The binder, an antibody Fv, covers a patch of thioredoxin TrxB1_1 from Actinomycetes where two helical stretches lie beside a pair of strands and their neighbouring loops. The patch is largely hydrophobic, with acidic and small polar side chains along one edge. Nothing here is measured in a lab: the structures and the outcomes alike come from computational prediction.

Target sequence: MPTVSLNHDTFESTVTDNSLVLVDFWASYCRPCHAFAPTYERSAQTHPDVVHAKVDTQTEPALAAAAGVRSIPTVMAFRDGVLVITSPVPCPRPSSKT

Starting design: VH: EVQLVESGGGLVKPGGSLKLSCTASGFTFSEHRMSWVRQTPEKRLEWVAFIKRDGSKKYYPDTVKGRFTISRDNAENTLYLQMSSLKSEDTAIYYCARVLVFGGFYWGLGTTLTVSS VL: DIQMTQSPSSLSASLGGRVTITCKASQDILRNVAWYQHKPGKGPRLLIHYSNILQPGIPSRFSGSGSGRDYSFSISNLEPEDVATYYCLQLYRGYSFGAGTKLELK

Computed backbone of the complex, before any changes:
């Protein structure tokens, strides 16, 4: 399944209408975000029962602030609309697998 | 601005019934999960009901399950709590609440239910 | 069910002072704790979510910390408008509130 980009209009419905949602907070200037992206896309194909979403922190700064994102890339996991994991993504090992 | 205004509270005898209403404005009501939360006379806060955006799923704690029913009318931007078999322990201020992705609840003003002989 | 043990039940402190309130969960709640301020005649107001994330528009003199089962909330530089009752909420599995802490000024 392809990853889906979210904005302030689609974020809440996406995380609340699906049982398990991952959100990658990223930006185009962020080199570690680009290094992580292939791992995240592979996870989306391996786990089609999990929604893999992305939020561009440059176009959605208020959403990133409300989520409390302090570094990018950061992956958050939502179960039934409840934030259950937040993890900055370290360089060598991906954390996108849930 | 987001507003949640509860109504329908009052005095009811044990075993009685009452329906609370909550009118929502300042946001797209049909896009949000909703809840009822109460504050007892002892100042304890207790969650009492939860409803998904389309009303497809409803959840309750054991203390009220079978006696309380949450419902919503998305066309009228209104949330309801139908209460039956009321007990003195149900005496509380009842708050309508919008369920937040981050942080739990955005609370209304509250309406008071008193269950007394 | 997850129980939240909040202490102390009441506090008295001076203007400009600092207070700390704690909540202990009966199990690991993975930082899924929120802190609320409640004044009579108003609905509770969200101050902090996810242990330490301050809501937009809330002064930085409010802060939170903690993980696992143990969480803390602090107010520095106390002001008269901080007189209220404060509650923690776990939202990891269902919803459970602490018993509340009433803050008064000396």
């Amino acid at each position: 399944m392809p990853t889906v980009s979210l904005n302030h209009d689609t974020f809440e419905s996406t995380v609340t209408d699906n049982s398990l949602v991952l959100v990658d907070f990223w930006a185009s200037y962020c080199r570690p975000c680009h290094a992580f992206a292939p791992t995240y896309e592979r996870s989306a194909q391996t786990h089609p029962d999990v929604v893999h979403a992305k939020v561009d922190t440059q176009t959605e700064p208020a959403l990133a602030a409300a989520a409390g994102v302090r570094s990018i890339p950061t992956v958050m996991a939502f179960r039934d609309g409840v934030l259950v994991i937040t993890s900055p993504v370290p360089c060598p090992r991906p954390s996108s697998k849930t | 601005e987001v507003q949640l205004v509860e109504s329908g509270g009052g005095l009811v005898k044990p075993g009685g019934s009452l329906k609370l209403s909550c009118t929502a404005s300042g946001f797209t009501f049909s896009e949000h999960r909703m809840s009822w939360v109460r504050q007892t006379p002892e100042k304890r806060l207790e969650w009492v009901a939860f409803i998904k955006r389309d009303g497809s799923k409803k959840y309750y704690p054991d203390t009220v399950k079978g006696r309380f029913t949450i419902s919503r009318d998305n066309a009228e931007n209104t949330l309801y709590l139908q209460m039956s078999s009321l007990k003195s322990e149900d005496t509380a201020i009842y708050y309508c609440a919008r369920v937040l992705v981050f942080g739990g609840f955005y609370w209304g003003l509250g309406t008071t239910l008193t269950v007394s002989s | 069910d997850i129980q939240m043990t909040q202490s102390p039940s009441s506090l008295s402190a001076s203007l400009g002072g600092r207070v700390t309130i704690t909540c202990k969960a009966s199990q690991d709640i993975l930082r899924n704790v929120a802190w609320y301020q409640h004044k009579p005649g108003k609905g509770p107001r969200l101050l902090i979510h996810y242990s330490n994330i301050l809501q937009p528009g809330i002064p930085s003199r409010f802060s939170g910390s903690g993980s696992g089962r143990d969480y803390s909330f602090s107010i520095s530089n106390l002001e008269p408008e901080d007189v209220a009752t404060y509650y923690c909420l776990q939202l990891y599995r269902g919803y459970s509130f602490g018993a509340g802490t009433k803050l008064e000024l000396k």

Binder residues are marked HC for the heavy chain or LC for the light, and unmarked residues belong to the target. Numbering runs sequentially along each chain rather than by an antibody scheme. Each candidate is built on, and compared with, the best design so far, which we call the template.

The first candidate changes HC Val101 to Trp, LC Asn32 to Leu and LC Tyr92 to Phe. The valine, in CDR-H3, sits against Phe11, Glu12, Val15 and Phe78, the asparagine hydrogen-bonds to the backbone of Leu83, and the tyrosine grazes Val82 and Val84. It ranks far worse, with no reliable placement on the target. Tryptophan may crowd the valine's site, and leucine cannot make that hydrogen bond, but the effects cannot be separated.

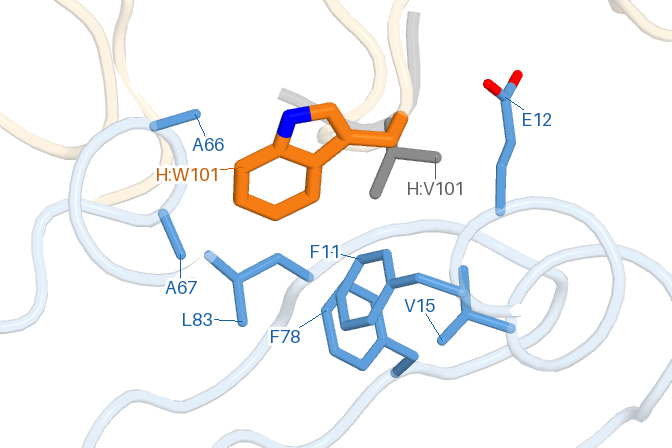
HC Val101 to Trp near target Phe11, Glu12, Val15 and Phe78, with the old side chain gray, the new one orange and target residues blue. These views use one predicted model apiece and draw its polar contacts as dashes; the text goes by what most predictions agree on, which may be fewer bonds.

Next comes HC Glu31 to Tyr, at a CDR-H1 position that only brushes Glu12 and Ser13. The ranking is about the same, so the template stays. The new ring reaches Asp9 while HC Val101 loses Val15, and this rim position seems to matter little.

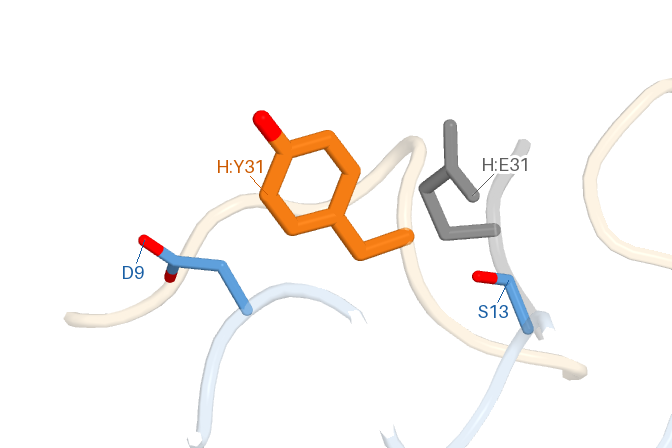
HC Glu31 to Tyr, with target Asp9 and Ser13.

Another candidate combines HC Arg33 to Leu, HC Arg53 to Ser and LC Tyr50 to Phe. HC Arg33 rests on Thr16, HC Arg53 meets Ser13 and forms a salt bridge with Asp17, and LC Tyr50 covers Leu83 and Thr86. This one is predicted to bind worse. The leucine and phenylalanine keep their predecessors' contacts, but serine hardly reaches Asp17, and LC Asn32 loses its hydrogen bond. Those polar losses may outweigh a new salt bridge from HC Lys52 to Asp80.

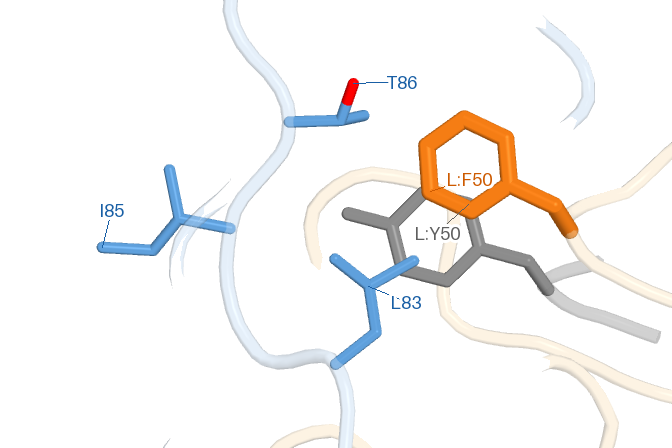
LC Tyr50 to Phe, with target Leu83, Ile85 and Thr86.

Now HC Phe102 to Ser is tried with HC Arg53 to Leu, LC Leu30 to Gly and LC Ile53 to Val. The phenylalanine, in CDR-H3, nestles among Phe11, Ala66, Ala67, Met76, Phe78 and Leu83. HC Arg53 pairs with Asp17, LC Leu30 skims Val84 and LC Ile53 lies on Gly68. The candidate ranks far worse and yields no trustworthy complex. A small polar serine probably leaves the hydrophobic pocket unfilled, though the salt bridge is sacrificed too.

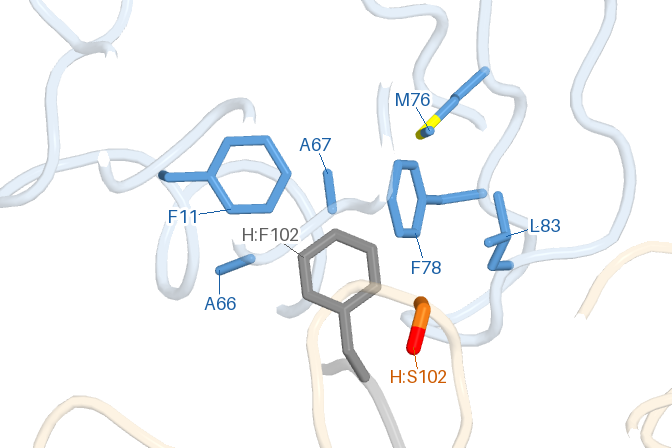
HC Phe102 to Ser, with target Phe11, Ala66, Ala67, Met76, Phe78 and Leu83.

At the same pocket, HC Phe102 to Ala comes with HC Val99 to Asn, LC Leu30 to Ser and LC Leu91 to Met, whose original residues lightly touch Glu12, Val84 and Val82 respectively. Predicted binding is far worse, and the binder's position is again uncertain. Alanine is nonpolar but tiny, so lost bulk in the pocket is a plausible cause, though not an isolated one.

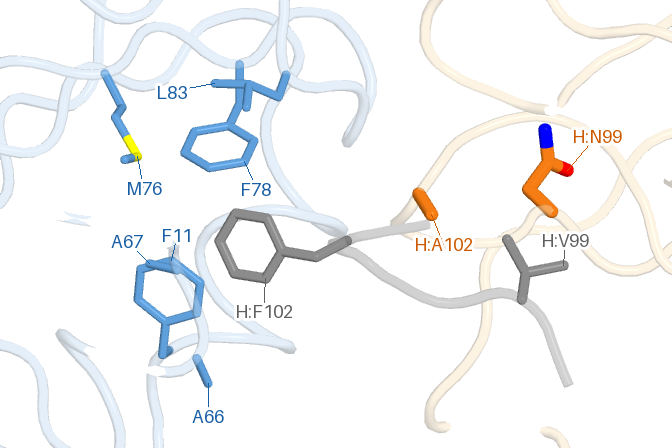
HC Phe102 to Ala and HC Val99 to Asn, with target Phe11, Met76, Phe78 and Leu83.

HC Phe102 to Leu follows, alongside HC Glu31 to Ser at the rim by Glu12 and Ser13, and HC Leu100 to Glu and LC Gln55 to Ile, where the old residues make no lasting contact. This candidate ranks better and becomes the template, with all four changes. The leucine keeps Phe11, Ala66, Ala67 and Phe78 while giving up Met76 and Leu83. Glu12 gains a hydrogen bond to the backbone of HC Val101 and loses one to HC His32. Leucine is evidently large enough for the pocket and may let the loop settle differently, but no single change can take the credit.

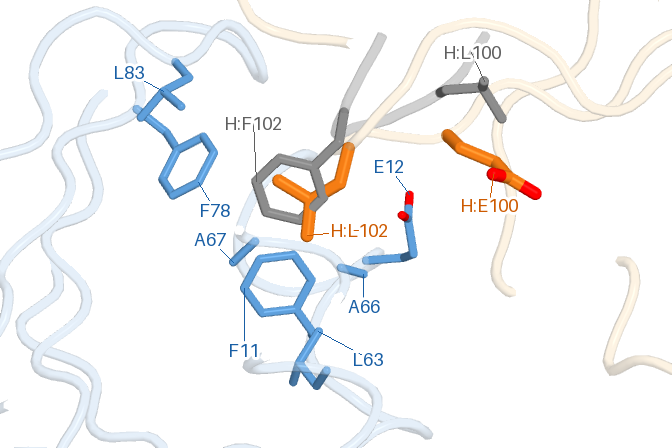
HC Phe102 to Leu and HC Leu100 to Glu, with target Phe11, Glu12, Ala66, Ala67 and Phe78.

The next changes are LC His49 to Arg, HC Ser31 to Thr, LC Leu30 to Val and LC Tyr92 to Ser. The histidine, a framework residue, hydrogen-bonds to the backbone of Ala66, while the others have only glancing contacts, HC Ser31 with Glu12 and Ser13, LC Leu30 with Leu83, and LC Tyr92 with Arg79 and Val82. The result ranks far worse. Although the new valine meets Val84, arginine scarcely touches Ala66, and LC Pro56 leaves Ala65. Losing hold of that helix is a likely cost.

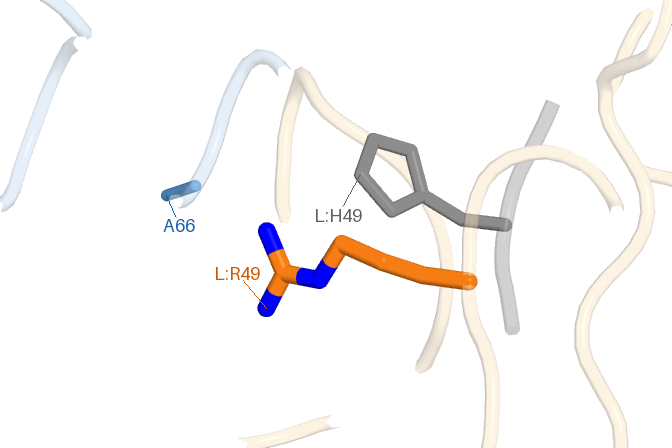
LC His49 to Arg, with target Ala66.

Around the target strand, LC Tyr50 to Trp, LC Asn32 to Arg and LC Leu30 to Phe are joined by HC His32 to Gln. The three LC residues all meet Leu83, the asparagine through its hydrogen bond, and the histidine leans on Glu12. The design is predicted to bind far worse, and no dependable arrangement emerges. Three larger side chains may simply overfill the space beside the strand.

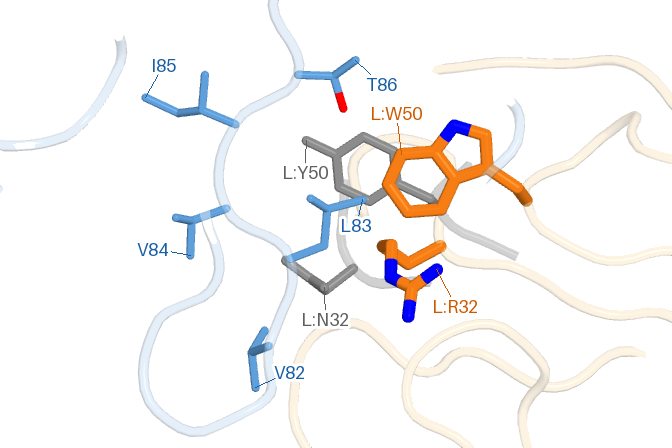
LC Tyr50 to Trp and LC Asn32 to Arg, with target residues Val82 through Thr86.

LC Tyr50 to Leu is then combined with HC His32 to Gly and LC Val33 to Leu. The tyrosine lies on Leu83, the histidine on Glu12, and the valine has no regular target partner. The combination ranks better, and all three changes enter the template. LC Leu50 still meets Leu83, while the other two new residues stay clear of the target. HC Arg33 gains a salt bridge to Glu12 and LC Leu30 settles on Val84, though LC Pro56 loses Ala65. Removing two rings may give their neighbours room to fit.

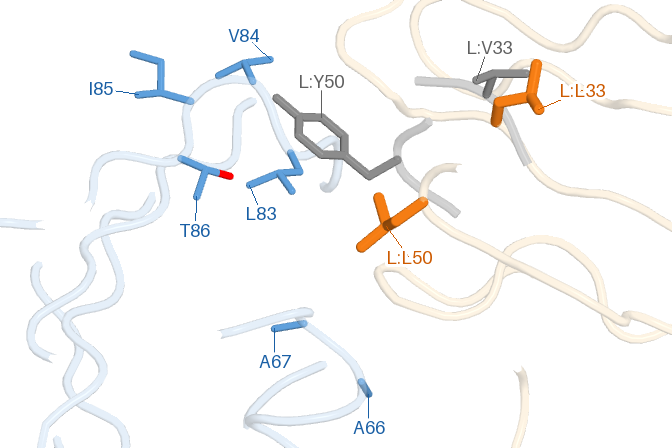
LC Tyr50 to Leu and LC Val33 to Leu, with target Ala66, Ala67, Leu83 and Val84.

A further candidate carries HC Arg33 to Asn, LC Arg31 to Leu and LC Tyr92 to Trp. HC Arg33 now spans Glu12 and Thr16, LC Arg31 grazes Thr86, and the tyrosine rests on Val82. It ranks far worse. The binder moves, with the asparagine bonding to the backbone of Asp80 and the tryptophan reaching Arg79 and Val84. HC Val101 loses its hydrogen bond to Glu12 and HC Leu102 leaves Phe11, so the new contacts seem a poor trade for the original seating of CDR-H3.

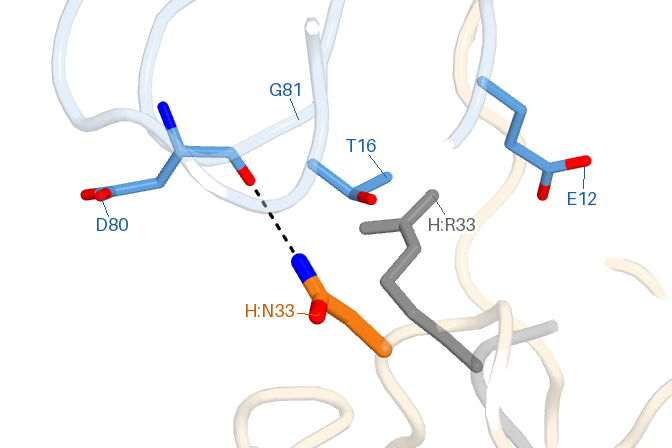
HC Arg33 to Asn, with target Glu12, Thr16, Asp80 and Gly81.

HC Arg33 to Asn appears again, this time with HC Glu100 to His and LC His49 to Leu. Besides the arginine's hold on Glu12 and Thr16, this affects the glutamate's faint contact with Glu12 and the histidine's hydrogen bond to Ala66. The prediction is for far worse binding, without a credible docked structure. Removing polar links on both sides of the pocket could explain it.

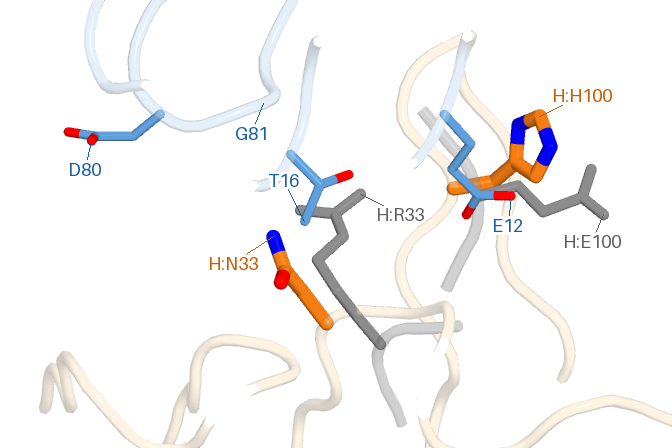
HC Arg33 to Asn and HC Glu100 to His, with target Glu12, Thr16, Asp80 and Gly81.

HC Phe29 to Ile alters a CDR-H1 residue with no consistent target contact. The candidate ranks about level with the template and is not kept. Isoleucine stays off the target too, as suits a neutral swap between hydrophobic residues.

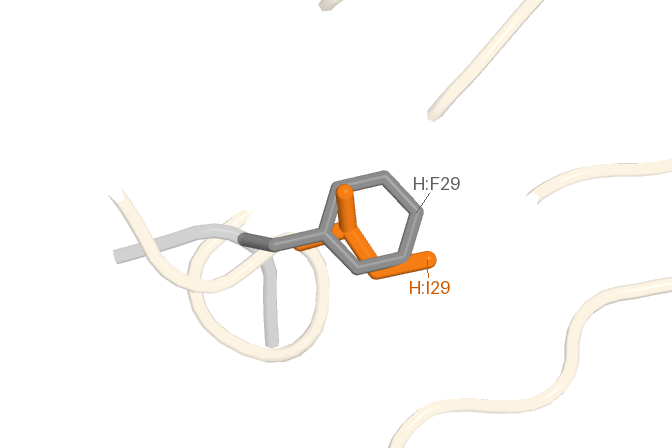
HC Phe29 to Ile, with no target residue close enough to draw.

LC Leu50 to Met changes only the CDR-L2 side chain lying against Leu83. On its own, it ranks far worse. Methionine still meets Leu83, so the contacts do not explain the drop; its longer, more flexible chain may fit less snugly.

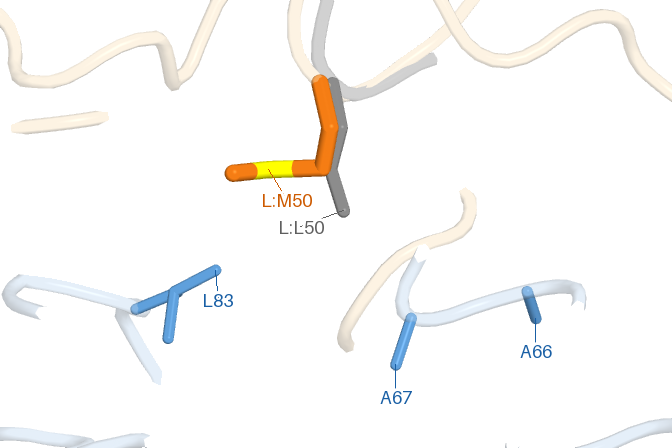
LC Leu50 to Met, with target Ala66, Ala67 and Leu83.

LC Leu50 to Ile puts an isomer at the same contact with Leu83. It is predicted to bind worse than the template. The contact again survives, but isoleucine branches nearer the backbone, which suggests that shape matters here beyond hydrophobicity.

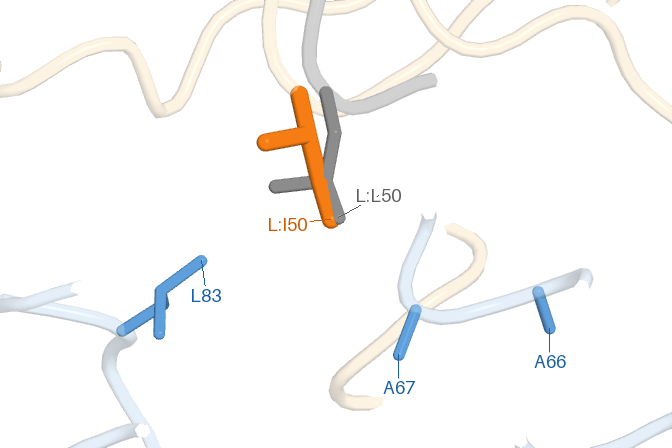
LC Leu50 to Ile, with target Ala66, Ala67 and Leu83.

HC Val101 to Trp returns with HC Arg33 to Thr and LC Asn52 to Tyr. The valine touches Phe11, Val15, Phe78 and Gly81 and bonds through its backbone to Glu12, the arginine holds Glu12 and Thr16, and the asparagine brushes Arg70. This candidate ranks far worse. The binder is displaced, and tryptophan occupies Phe11, Ala66 and Ala67, all of which HC Leu102 loses. Threonine keeps only a trace of the Thr16 contact. The large ring probably evicts its neighbour from the pocket, and new salt bridges to Asp80 and Glu12 do not compensate.

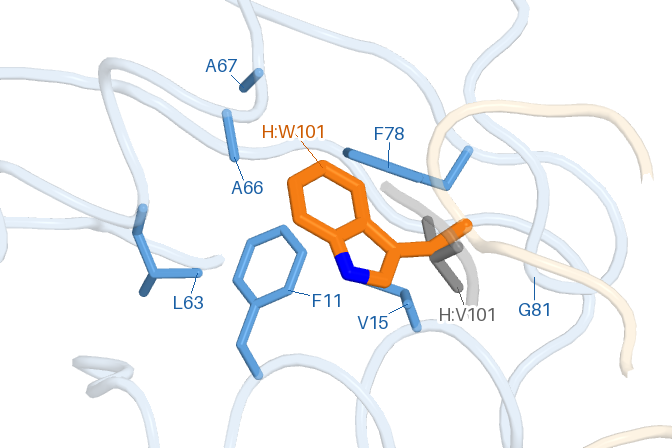
HC Val101 to Trp, with target Phe11, Val15, Ala66, Ala67 and Phe78.

LC Tyr92 to Arg replaces the CDR-L3 ring resting on Val82. The ranking is essentially unchanged, and the tyrosine stays. Arginine only skims Val82, so that contact appears to contribute little.

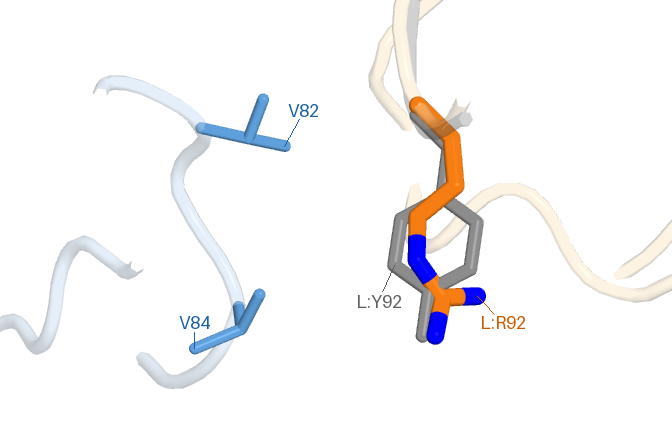
LC Tyr92 to Arg, with target Val82 and Val84.

HC Phe105 to His changes a CDR-H3 residue that does not steadily touch the target. It ranks better and becomes the template. Histidine makes no lasting contact either. HC Glu100 moves against Glu12, bringing like charges together, and the salt bridge from HC Arg33 to Glu12 disappears. These contacts do not account for the gain, which may come indirectly through the loop's conformation.

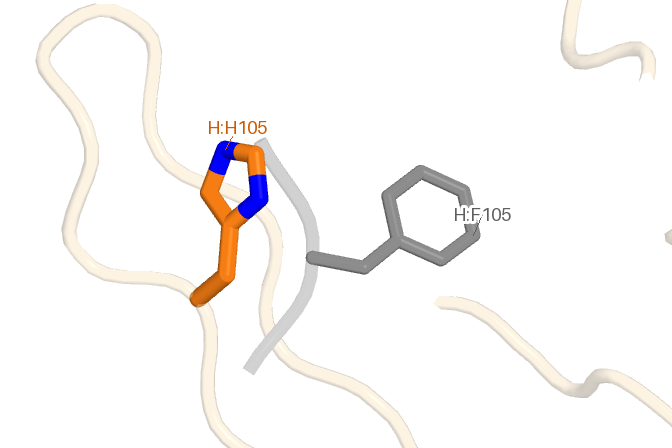
HC Phe105 to His, with the old binder laid onto the new pose and no target residue close enough to draw.

This last template is the best design overall, ranking far better than the start, with a confidently predicted interface. It carries HC Glu31 to Ser, HC His32 to Gly, HC Leu100 to Glu, HC Phe102 to Leu, HC Phe105 to His, LC Val33 to Leu, LC Tyr50 to Leu and LC Gln55 to Ile.

Final design: VH: EVQLVESGGGLVKPGGSLKLSCTASGFTFSSGRMSWVRQTPEKRLEWVAFIKRDGSKKYYPDTVKGRFTISRDNAENTLYLQMSSLKSEDTAIYYCARVEVLGGHYWGLGTTLTVSS VL: DIQMTQSPSSLSASLGGRVTITCKASQDILRNLAWYQHKPGKGPRLLIHLSNILIPGIPSRFSGSGSGRDYSFSISNLEPEDVATYYCLQLYRGYSFGAGTKLELK

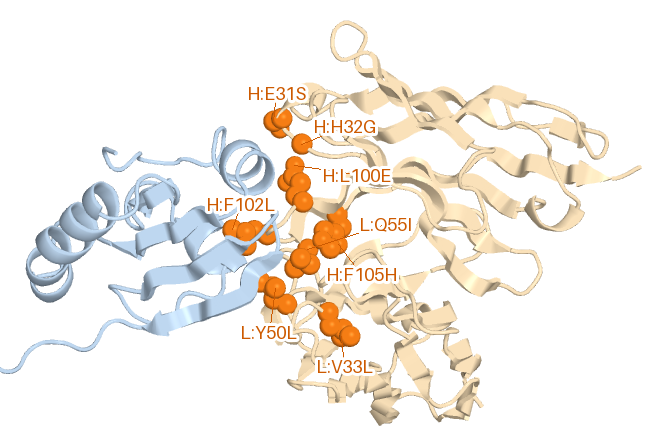
The final complex, with the target pale blue, the binder pale orange and side chains that differ from the start as orange spheres.

For this target, the predictions favor a pair of moderately sized hydrophobic residues in CDR-H3. HC Val101 lies against Val15, Phe78 and Gly81 with its backbone bonded to Glu12, and HC Leu102 fills the pocket of Phe11, Leu63, Ala66, Ala67 and Phe78. Against Leu83 they favor LC Leu50, which outranks both methionine and isoleucine in single changes.

Around that core, they favor keeping LC Asn32 and LC His49 for hydrogen bonds to the backbones of Leu83 and Ala66, HC Arg53 for its salt bridge to Asp17, and HC Arg33 over Thr16, although each is only ever replaced alongside other changes. HC His105 helps without touching the target, while HC positions 29 and 31 and LC position 92 allow some latitude. The changes to avoid, judging from combined candidates, are tryptophan at HC position 101, very small residues at HC position 102, and added bulk beside the Leu83 strand.